Recognition of a Streptomyces N-acetyltransferase by a designed nanobody

The starting design is a nanobody that sits across several strands and the neighbouring loops of a Streptomyces N-acetyltransferase, using all three of its complementarity-determining regions (CDRs). Nothing here is measured in a laboratory: the structures and the effect of each mutation are computed predictions.

Target sequence: MSSEEQVPVTEQLIDNIDQGRFELCRDDDLVGWLYYTHLKPNRYALRHTEVEMSHRHEGVGGALVRRVFDEIRARGGTITAICPFVVDYLSRTTAHADLVDARHPGYSDRAAAESARVAAGG

Starting nanobody: QVQLQESGGGLVQPGGSLRLSCAASGSSISNAFVGWYRQAPGKQREPVAISDIFGNTDYAEPVKGRFTISRDNAQNKVYLQMNSLKPEDTAVYYCWLESAFSPGESWGQGTQVTVSS

Computed backbone of the complex, before any changes:
């Protein structure tokens, strides 16, 4: 019998401080993670988003970013948007404008973030 | 694959100054967060100063106003100017680098700073 039979999907965000990443788990499977850096406890530079290969096209990336934003907001924090996926997510709505750090916003343009990412990887 | 090598540590009297240097090889620091951490005996390693890829800097509260991080992207070096040193600043200082767009961080071997009369 499959686990989808009458059992709702459980989704949990875990802060893996040792690896500097937020981890999204669904039914105890690690499905996505987002690396961060911060010197101060309230400012998070969101650097890199990964989605487990077998869970692609299941809305993991969006869910991960939303959960991370909710968690950082609950901590009273702000973000610096570096990861192109995060920059793109922010560009699609104004709902999270208050979360972007006023002094250290990062990239506001996905193309700029993507170009920088490519240059850094080359 | 990024390698970091610190220099400039030593023994200094309270109120004195030191400048730490960190040479990076294997990748450009232009696309990385760079910084300095320190670890005093019996304590956890703690952040001291960070420089991001946009040129912004952040400092731990105990060193704010006394320490200055800088970077030279052309020479692939990171510096920490330490002024008005106090005995509480005694620690091993580690150069640190973290890729801005991918997982991965690198640490130097550390350089001892001792502030004592």
């Amino acid at each position: 019998m499959s686990s989808e039979e009458q059992v709702p999907v459980t989704e949990q965000l875990i802060d893996n401080i040792d690896q500097g990443r937020f981890e999204l788990c669904r039914d105890d499977d690690l499905v996505g993670w987002l690396y961060y850096t911060h010197l101060k406890p309230n400012r998070y530079a969101l650097r890199h988003t990964e989605v487990e290969m077998s869970h692609r096209h299941e809305g993991v990336g969006g869910a991960l970013v939303r959960r991370v934003f909710d968690e950082i907001r609950a901590r009273g924090g702000t973000i610096t948007a570096i990861c192109p996926f995060v920059v793109d997510y922010l560009s699609r709505t104004t709902a999270h404008a208050d979360l972007v750090d006023a002094r250290h916003p990062g990239y506001s343009d996905r193309a700029a973030a993507e170009s920088a990412r490519v240059a850094a990887g080359g | 694959q990024v390698q970091l090598q610190e220099s400039g540590g030593g023994l200094v009297q309270p109120g004195g100054s030191l400048r730490l240097s960190c040479a990076a090889s294997g990748s450009s620091i232009s696309n990385a967060f760079v910084g300095w951490y320190r670890q005093a005996p019996g304590k956890q390693r703690e952040p001291v100063a960070i420089s991001d890829i946009f040129g912004n800097t952040d400092y731990a509260e105990p060193v704010k106003g006394r320490f200055t991080i800088s970077r030279d992207n052309a020479q692939n070096k990171v510096y920490l100017q330490m002024n008005s040193l106090k005995p509480e600043d005694t620690a091993v200082y580690y150069c640190w680098l973290e890729s801005a767009f991918s997982p991965g961080e690198s640490w130097g071997q550390g350089t001892q700073v001792t502030v004592s009369s």

Residues are numbered sequentially along each chain, not by an antibody scheme. CDR1 reaches the target's strands and a helix, CDR2 lies against its loops, and CDR3 runs along the strand carrying target Arg47 and His48. Each trial mutates the template, the best nanobody so far.

The first trial is E98L. Glu98 in CDR3 hydrogen-bonds to target Thr37 and both packs and forms a salt bridge with Arg47. Predicted binding is improved, and the mutant becomes the template. Leu98 packs against both residues, while binder Phe101 exchanges target Ala120 for Pro84. Nonpolar contact may be worth more here than a salt bridge that requires stripping water from a carboxylate.

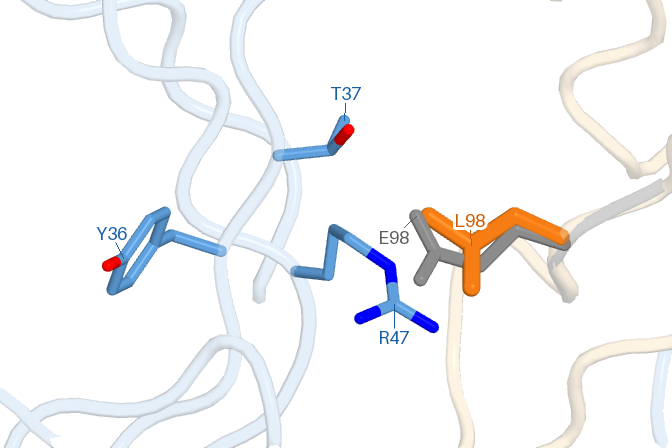
E98L beside target Thr37 and Arg47, with the old side chain gray, the new one orange and the target's residues blue. In every panel, a dashed line is a polar contact in that particular model; some don't hold up in repeat predictions, and the text doesn't count them.

G104Y replaces a CDR3 glycine that only grazes target Arg47. Predicted binding is unchanged, so the template stands. The tyrosine finds no lasting partner, which suggests that its ring adds nothing to the interface.

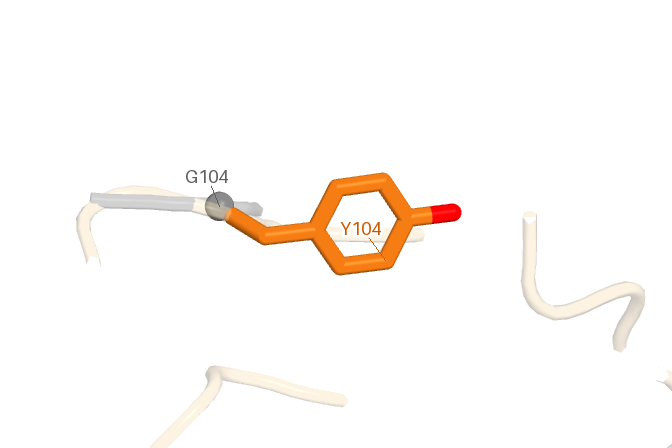
G104Y, with no target residue near enough to be drawn.

Next door, P103F alters a proline resting on target Tyr35 and His48. The mutation is expected to hurt and is set aside. Phe103 keeps Tyr35 but loses His48, although binder Asn56 gains a hydrogen bond to target His104. The larger ring may fit this spot poorly.

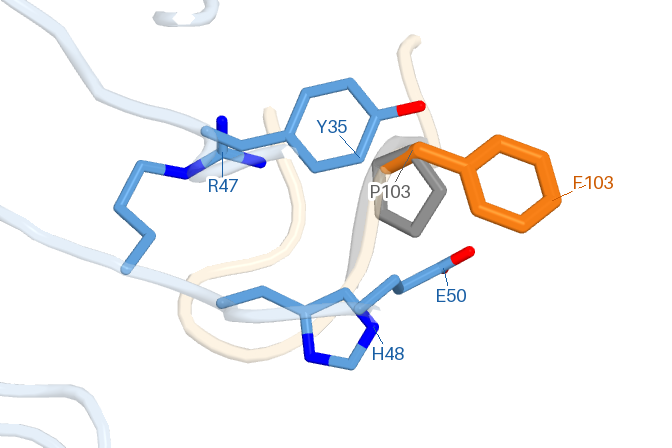
P103F with target Tyr35, Arg47, His48 and Glu50.

In CDR2, I53S changes an isoleucine that packs against target Tyr107. Predicted affinity is much lower, and Ile53 stays. Serine scarcely reaches the tyrosine, and probably lacks the nonpolar surface needed to cover its ring.

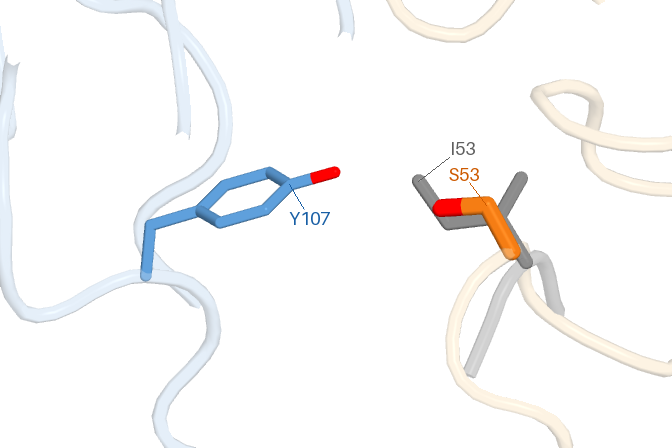
I53S beside target Tyr107.

P103A returns to the proline on target Tyr35 and His48. This mutation is predicted to be neutral and is not adopted. Like phenylalanine, alanine holds Tyr35 and gives up His48. That shared loss therefore seems affordable, leaving bulk as the likelier problem with Phe103.

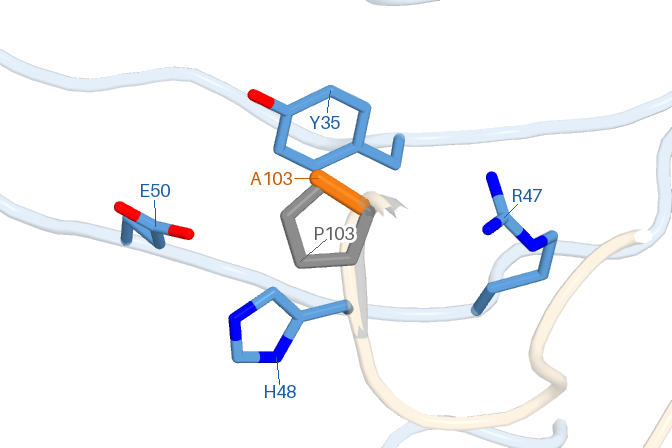
P103A with target Tyr35, Arg47, His48 and Glu50.

F101S concerns a CDR3 phenylalanine surrounded by target Ile82, Pro84, Tyr107, Ala116 and Arg117, with a backbone hydrogen bond to His48. It is predicted to impair binding severely and is discarded. Ser101 merely brushes Arg117, and the nanobody shifts. Despite new contacts elsewhere, binder Phe33 leaves target Thr37 and Arg47, and binder Phe54 leaves Ile82. The Phe101 ring appears to anchor the whole arrangement in a largely hydrophobic pocket.

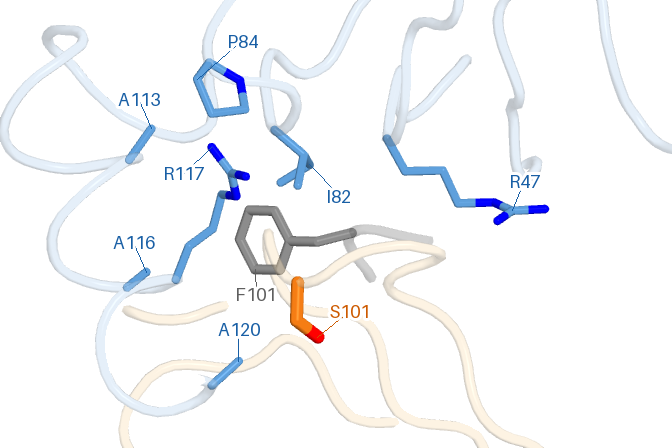
F101S among target Ile82, Pro84, Ala116, Arg117 and their neighbours.

F54A removes a CDR2 ring that lies on target Ile82, Gly106 and Tyr107. Predicted binding is reduced, so the template keeps Phe54. Alanine makes no stable contact, and the nanobody moves, with binder Phe33 sliding from target Thr37 and Ala45 toward Thr80. The missing ring probably helps set the binding orientation.

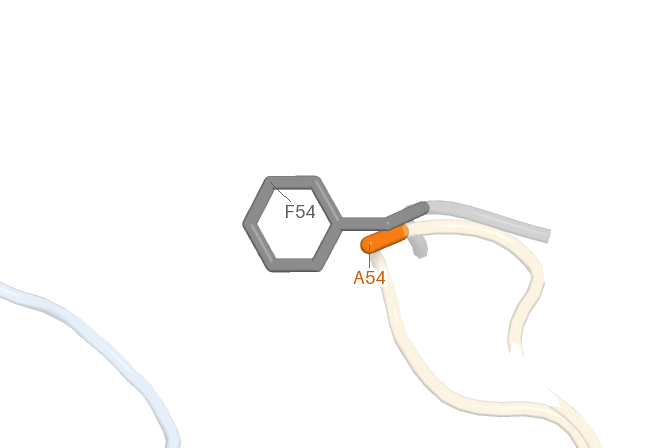
F54A, with the old binder laid onto the new pose and no target residue close enough to draw.

Ser102 in CDR3 meets target Arg47 through a backbone hydrogen bond, and the next trial is S102I. The change is predicted to be deleterious and is dropped. The hydrogen bond survives, but binder Phe101 trades target Pro84 for Ala120. A bulky, branched side chain may nudge the loop and reseat its neighbour.

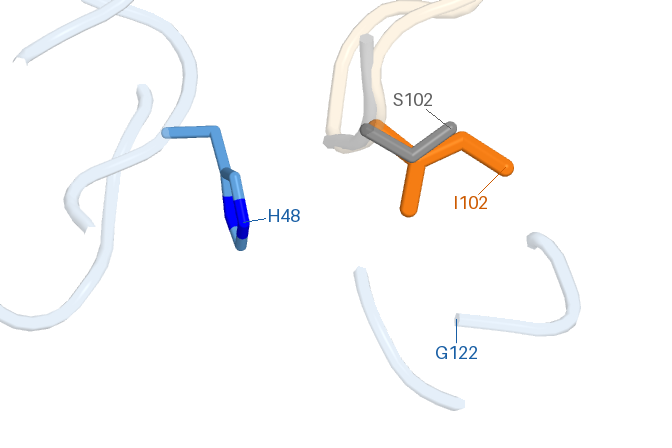
S102I near target His48 and Gly122.

N56T changes a CDR2 asparagine that leans on target His104. No effect on binding is predicted, and the template is retained. Threonine makes the same contact, so either small polar side chain seems adequate.

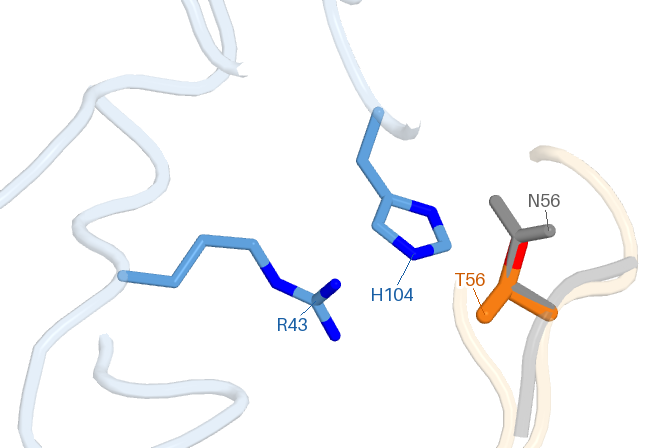
N56T with target Arg43 and His104.

S102A revisits the serine whose backbone bonds to target Arg47. Predicted affinity is about the same, and Ser102 remains. The bond persists, although binder Ile53 loses its packing on target Tyr107. Taken with S102I, this suggests that small size matters at position 102 and the hydroxyl does not.

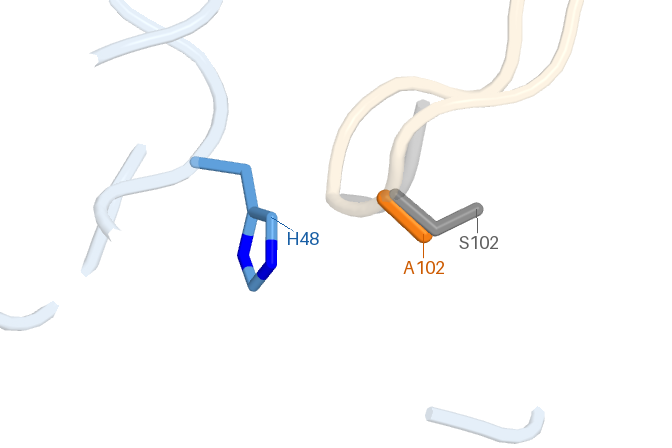
S102A near target His48.

L98D puts an acid in place of the leucine packed on target Thr37 and Arg47. Predicted binding is sharply reduced, and Leu98 stays. Aspartate hydrogen-bonds to Thr37 and forms a salt bridge with Arg47, yet the leucine's packing is gone, and binder Phe101 loses target Pro84 and Tyr107. As with glutamate, the polar bonds apparently fail to repay the cost of confining a charge.

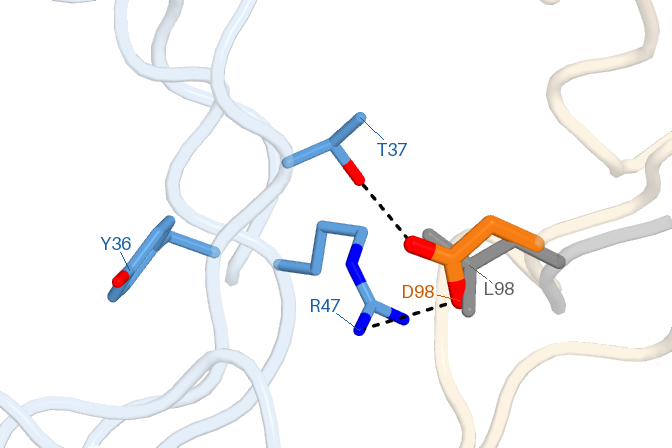
L98D beside target Thr37 and Arg47.

F54L tries an aliphatic side chain where the ring meets target Ile82, Gly106 and Tyr107. It is expected to hurt considerably and is not kept. Leucine retains Gly106 and Tyr107 but misses Ile82, and binder Phe101 loses Tyr107, while new polar bonds form elsewhere. Hydrophobicity alone seems insufficient, though the contacts do not explain the size of the loss.

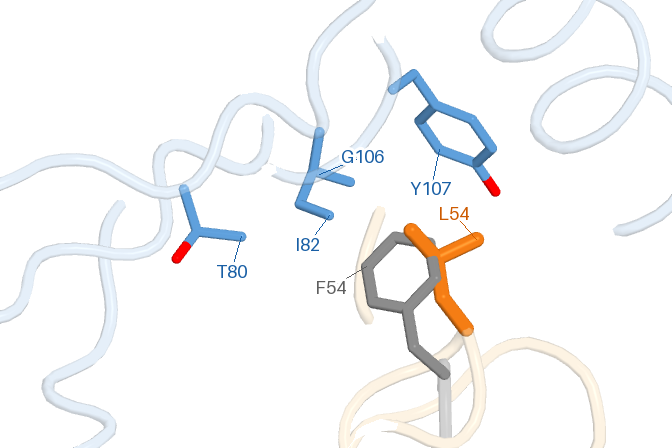
F54L with target Thr80, Ile82, Gly106 and Tyr107.

A100Y enlarges a CDR3 alanine that lightly touches target Arg47 and Ile82. Predicted affinity falls steeply, so the mutation is rejected. Tyr100 packs on Ile82, but binder Phe54 loses that residue, Ile53 loses target Tyr107, and Phe101 loses its backbone bond to target His48. The new ring probably crowds out established contacts.

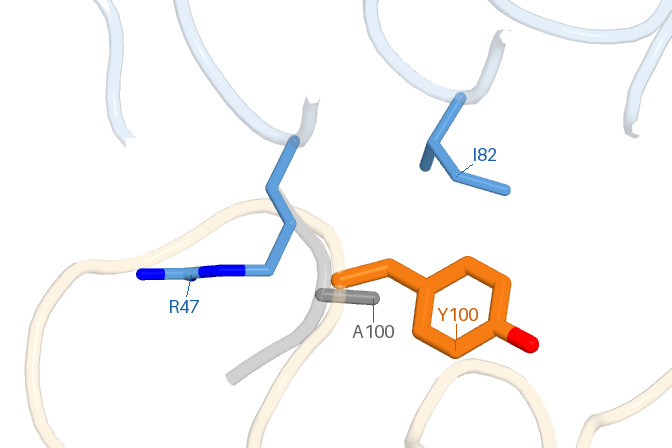
A100Y with target Arg47 and Ile82.

With L98Q, an amide replaces the leucine against target Thr37 and Arg47. The mutation is predicted to be neutral, leaving the template as it is. Gln98 packs on Arg47 alone, and binder Trp96 picks up Thr37 as Phe33 releases it. Since glutamine matches leucine and both acids trail it, absence of charge may matter more than strict hydrophobicity.

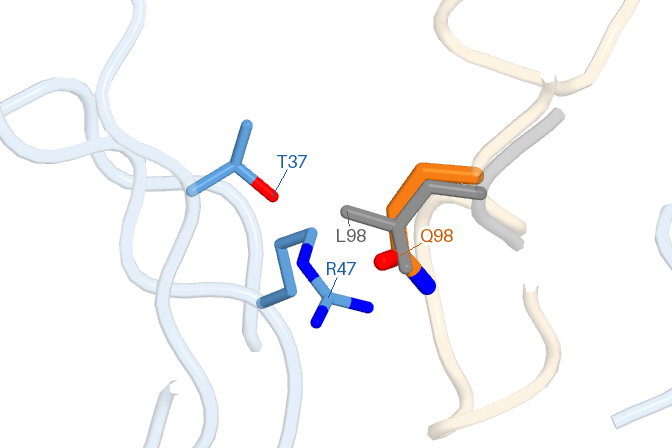
L98Q beside target Thr37 and Arg47.

F54Y adds a hydroxyl to the ring lying on target Ile82, Gly106 and Tyr107. This is predicted to impair binding and is not carried forward. Tyr54 hydrogen-bonds to the backbone of Gly106 but loses the original packing, and the nanobody shifts, pulling its Phe33 off target Thr37 and Ala45. The hydroxyl may be hard to accommodate in the original orientation.

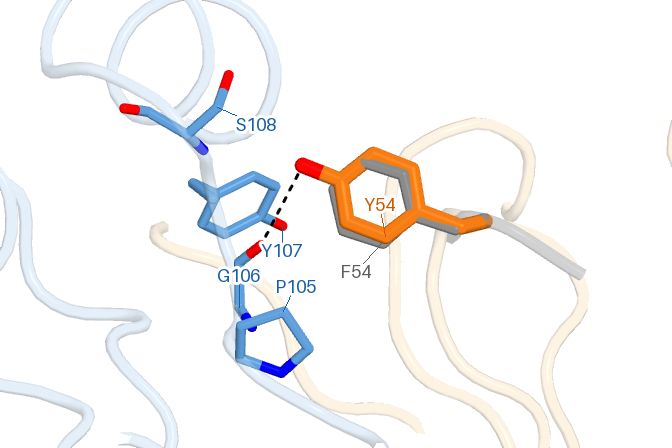
F54Y near target Pro105, Gly106, Tyr107 and Ser108, with the old binder laid onto the new pose.

In CDR1, F33V replaces a ring spanning target Thr37, Leu39, Ala45, Arg47 and Ile82. Predicted binding is greatly reduced, and Phe33 is retained. Valine keeps none of these contacts reliably, presumably because it is too short to reach across the strands.

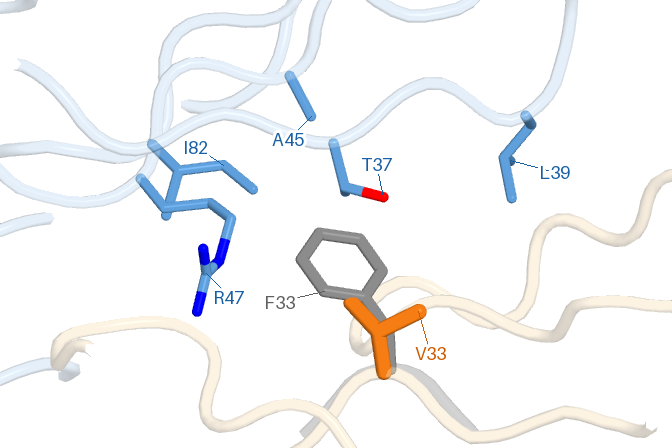
F33V with target Thr37, Leu39, Ala45, Arg47 and Ile82.

N31Y changes a CDR1 asparagine that touches Ala120 on a target helix. Predicted affinity is higher, and Tyr31 joins Leu98 in the template. The tyrosine covers Ala116 and Ala119 as well as Ala120. These small side chains likely present a flat, nonpolar face that suits an aromatic ring.

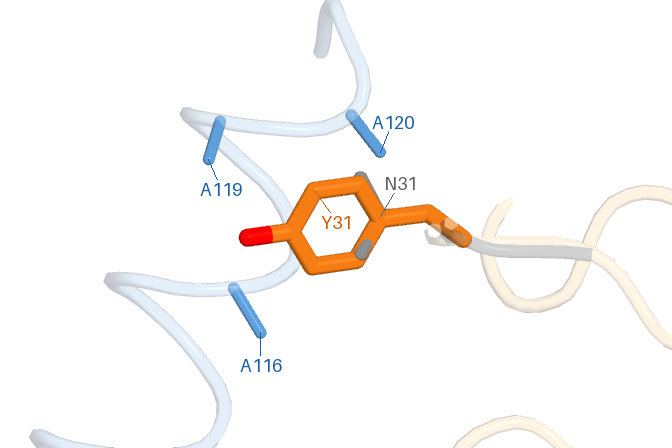
N31Y beside target Ala116, Ala119 and Ala120.

D58E lengthens a CDR2 aspartate that packs on target Leu39 and forms a salt bridge with Arg43. The mutation is predicted to be beneficial and enters the template. Glu58 preserves both interactions and adds packing against Lys40 and Arg43. Its extra methylene probably gives better reach along these basic side chains without sacrificing the charge pair.

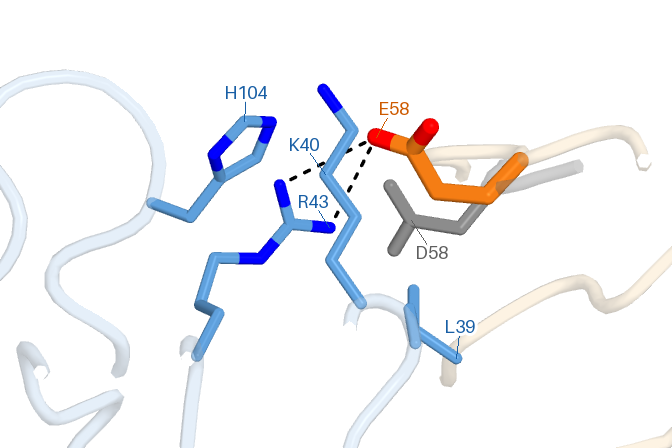
D58E with target Leu39, Lys40, Arg43 and His104.

The best design overall is N31Y/D58E/E98L. Its predicted binding is far better than that of the starting nanobody, and its interface is modelled with confidence.

Final nanobody: QVQLQESGGGLVQPGGSLRLSCAASGSSISYAFVGWYRQAPGKQREPVAISDIFGNTEYAEPVKGRFTISRDNAQNKVYLQMNSLKPEDTAVYYCWLLSAFSPGESWGQGTQVTVSS

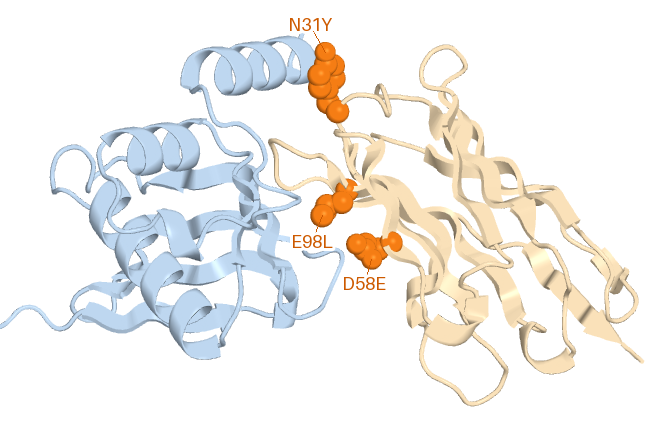
The final complex, with the target pale blue, the binder pale orange and the side chains that differ from the start as orange spheres.

Against this target, the predictions favor a hydrophobic core gathered around its Ile82 and Tyr107. On the binder, Phe33 spans the strands, Phe101 fills the pocket beside the helix, and Ile53 and Phe54 cover the Tyr107 loop. Shrinking any of them is expected to hurt, and at position 54 even tyrosine falls short of phenylalanine. An aromatic ring at position 31 is favored for extending this surface over the helix's alanines.

The preferred charge depends on the site. Glutamate at binder position 58 suits target Lys40 and Arg43, whereas position 98 does better with uncharged leucine or glutamine, even though an acid there can pair with target Arg47. CDR3 holds Arg47 and His48 through its backbone, and the predictions favor compact side chains along that stretch: alanine at 100, serine or alanine at 102, and proline or alanine at 103. Binder positions 56 and 104 tolerate the changes tried without predicted gain. The changes to avoid are trimming the hydrophobic anchors, placing an acid at 98, and adding bulk around Phe101.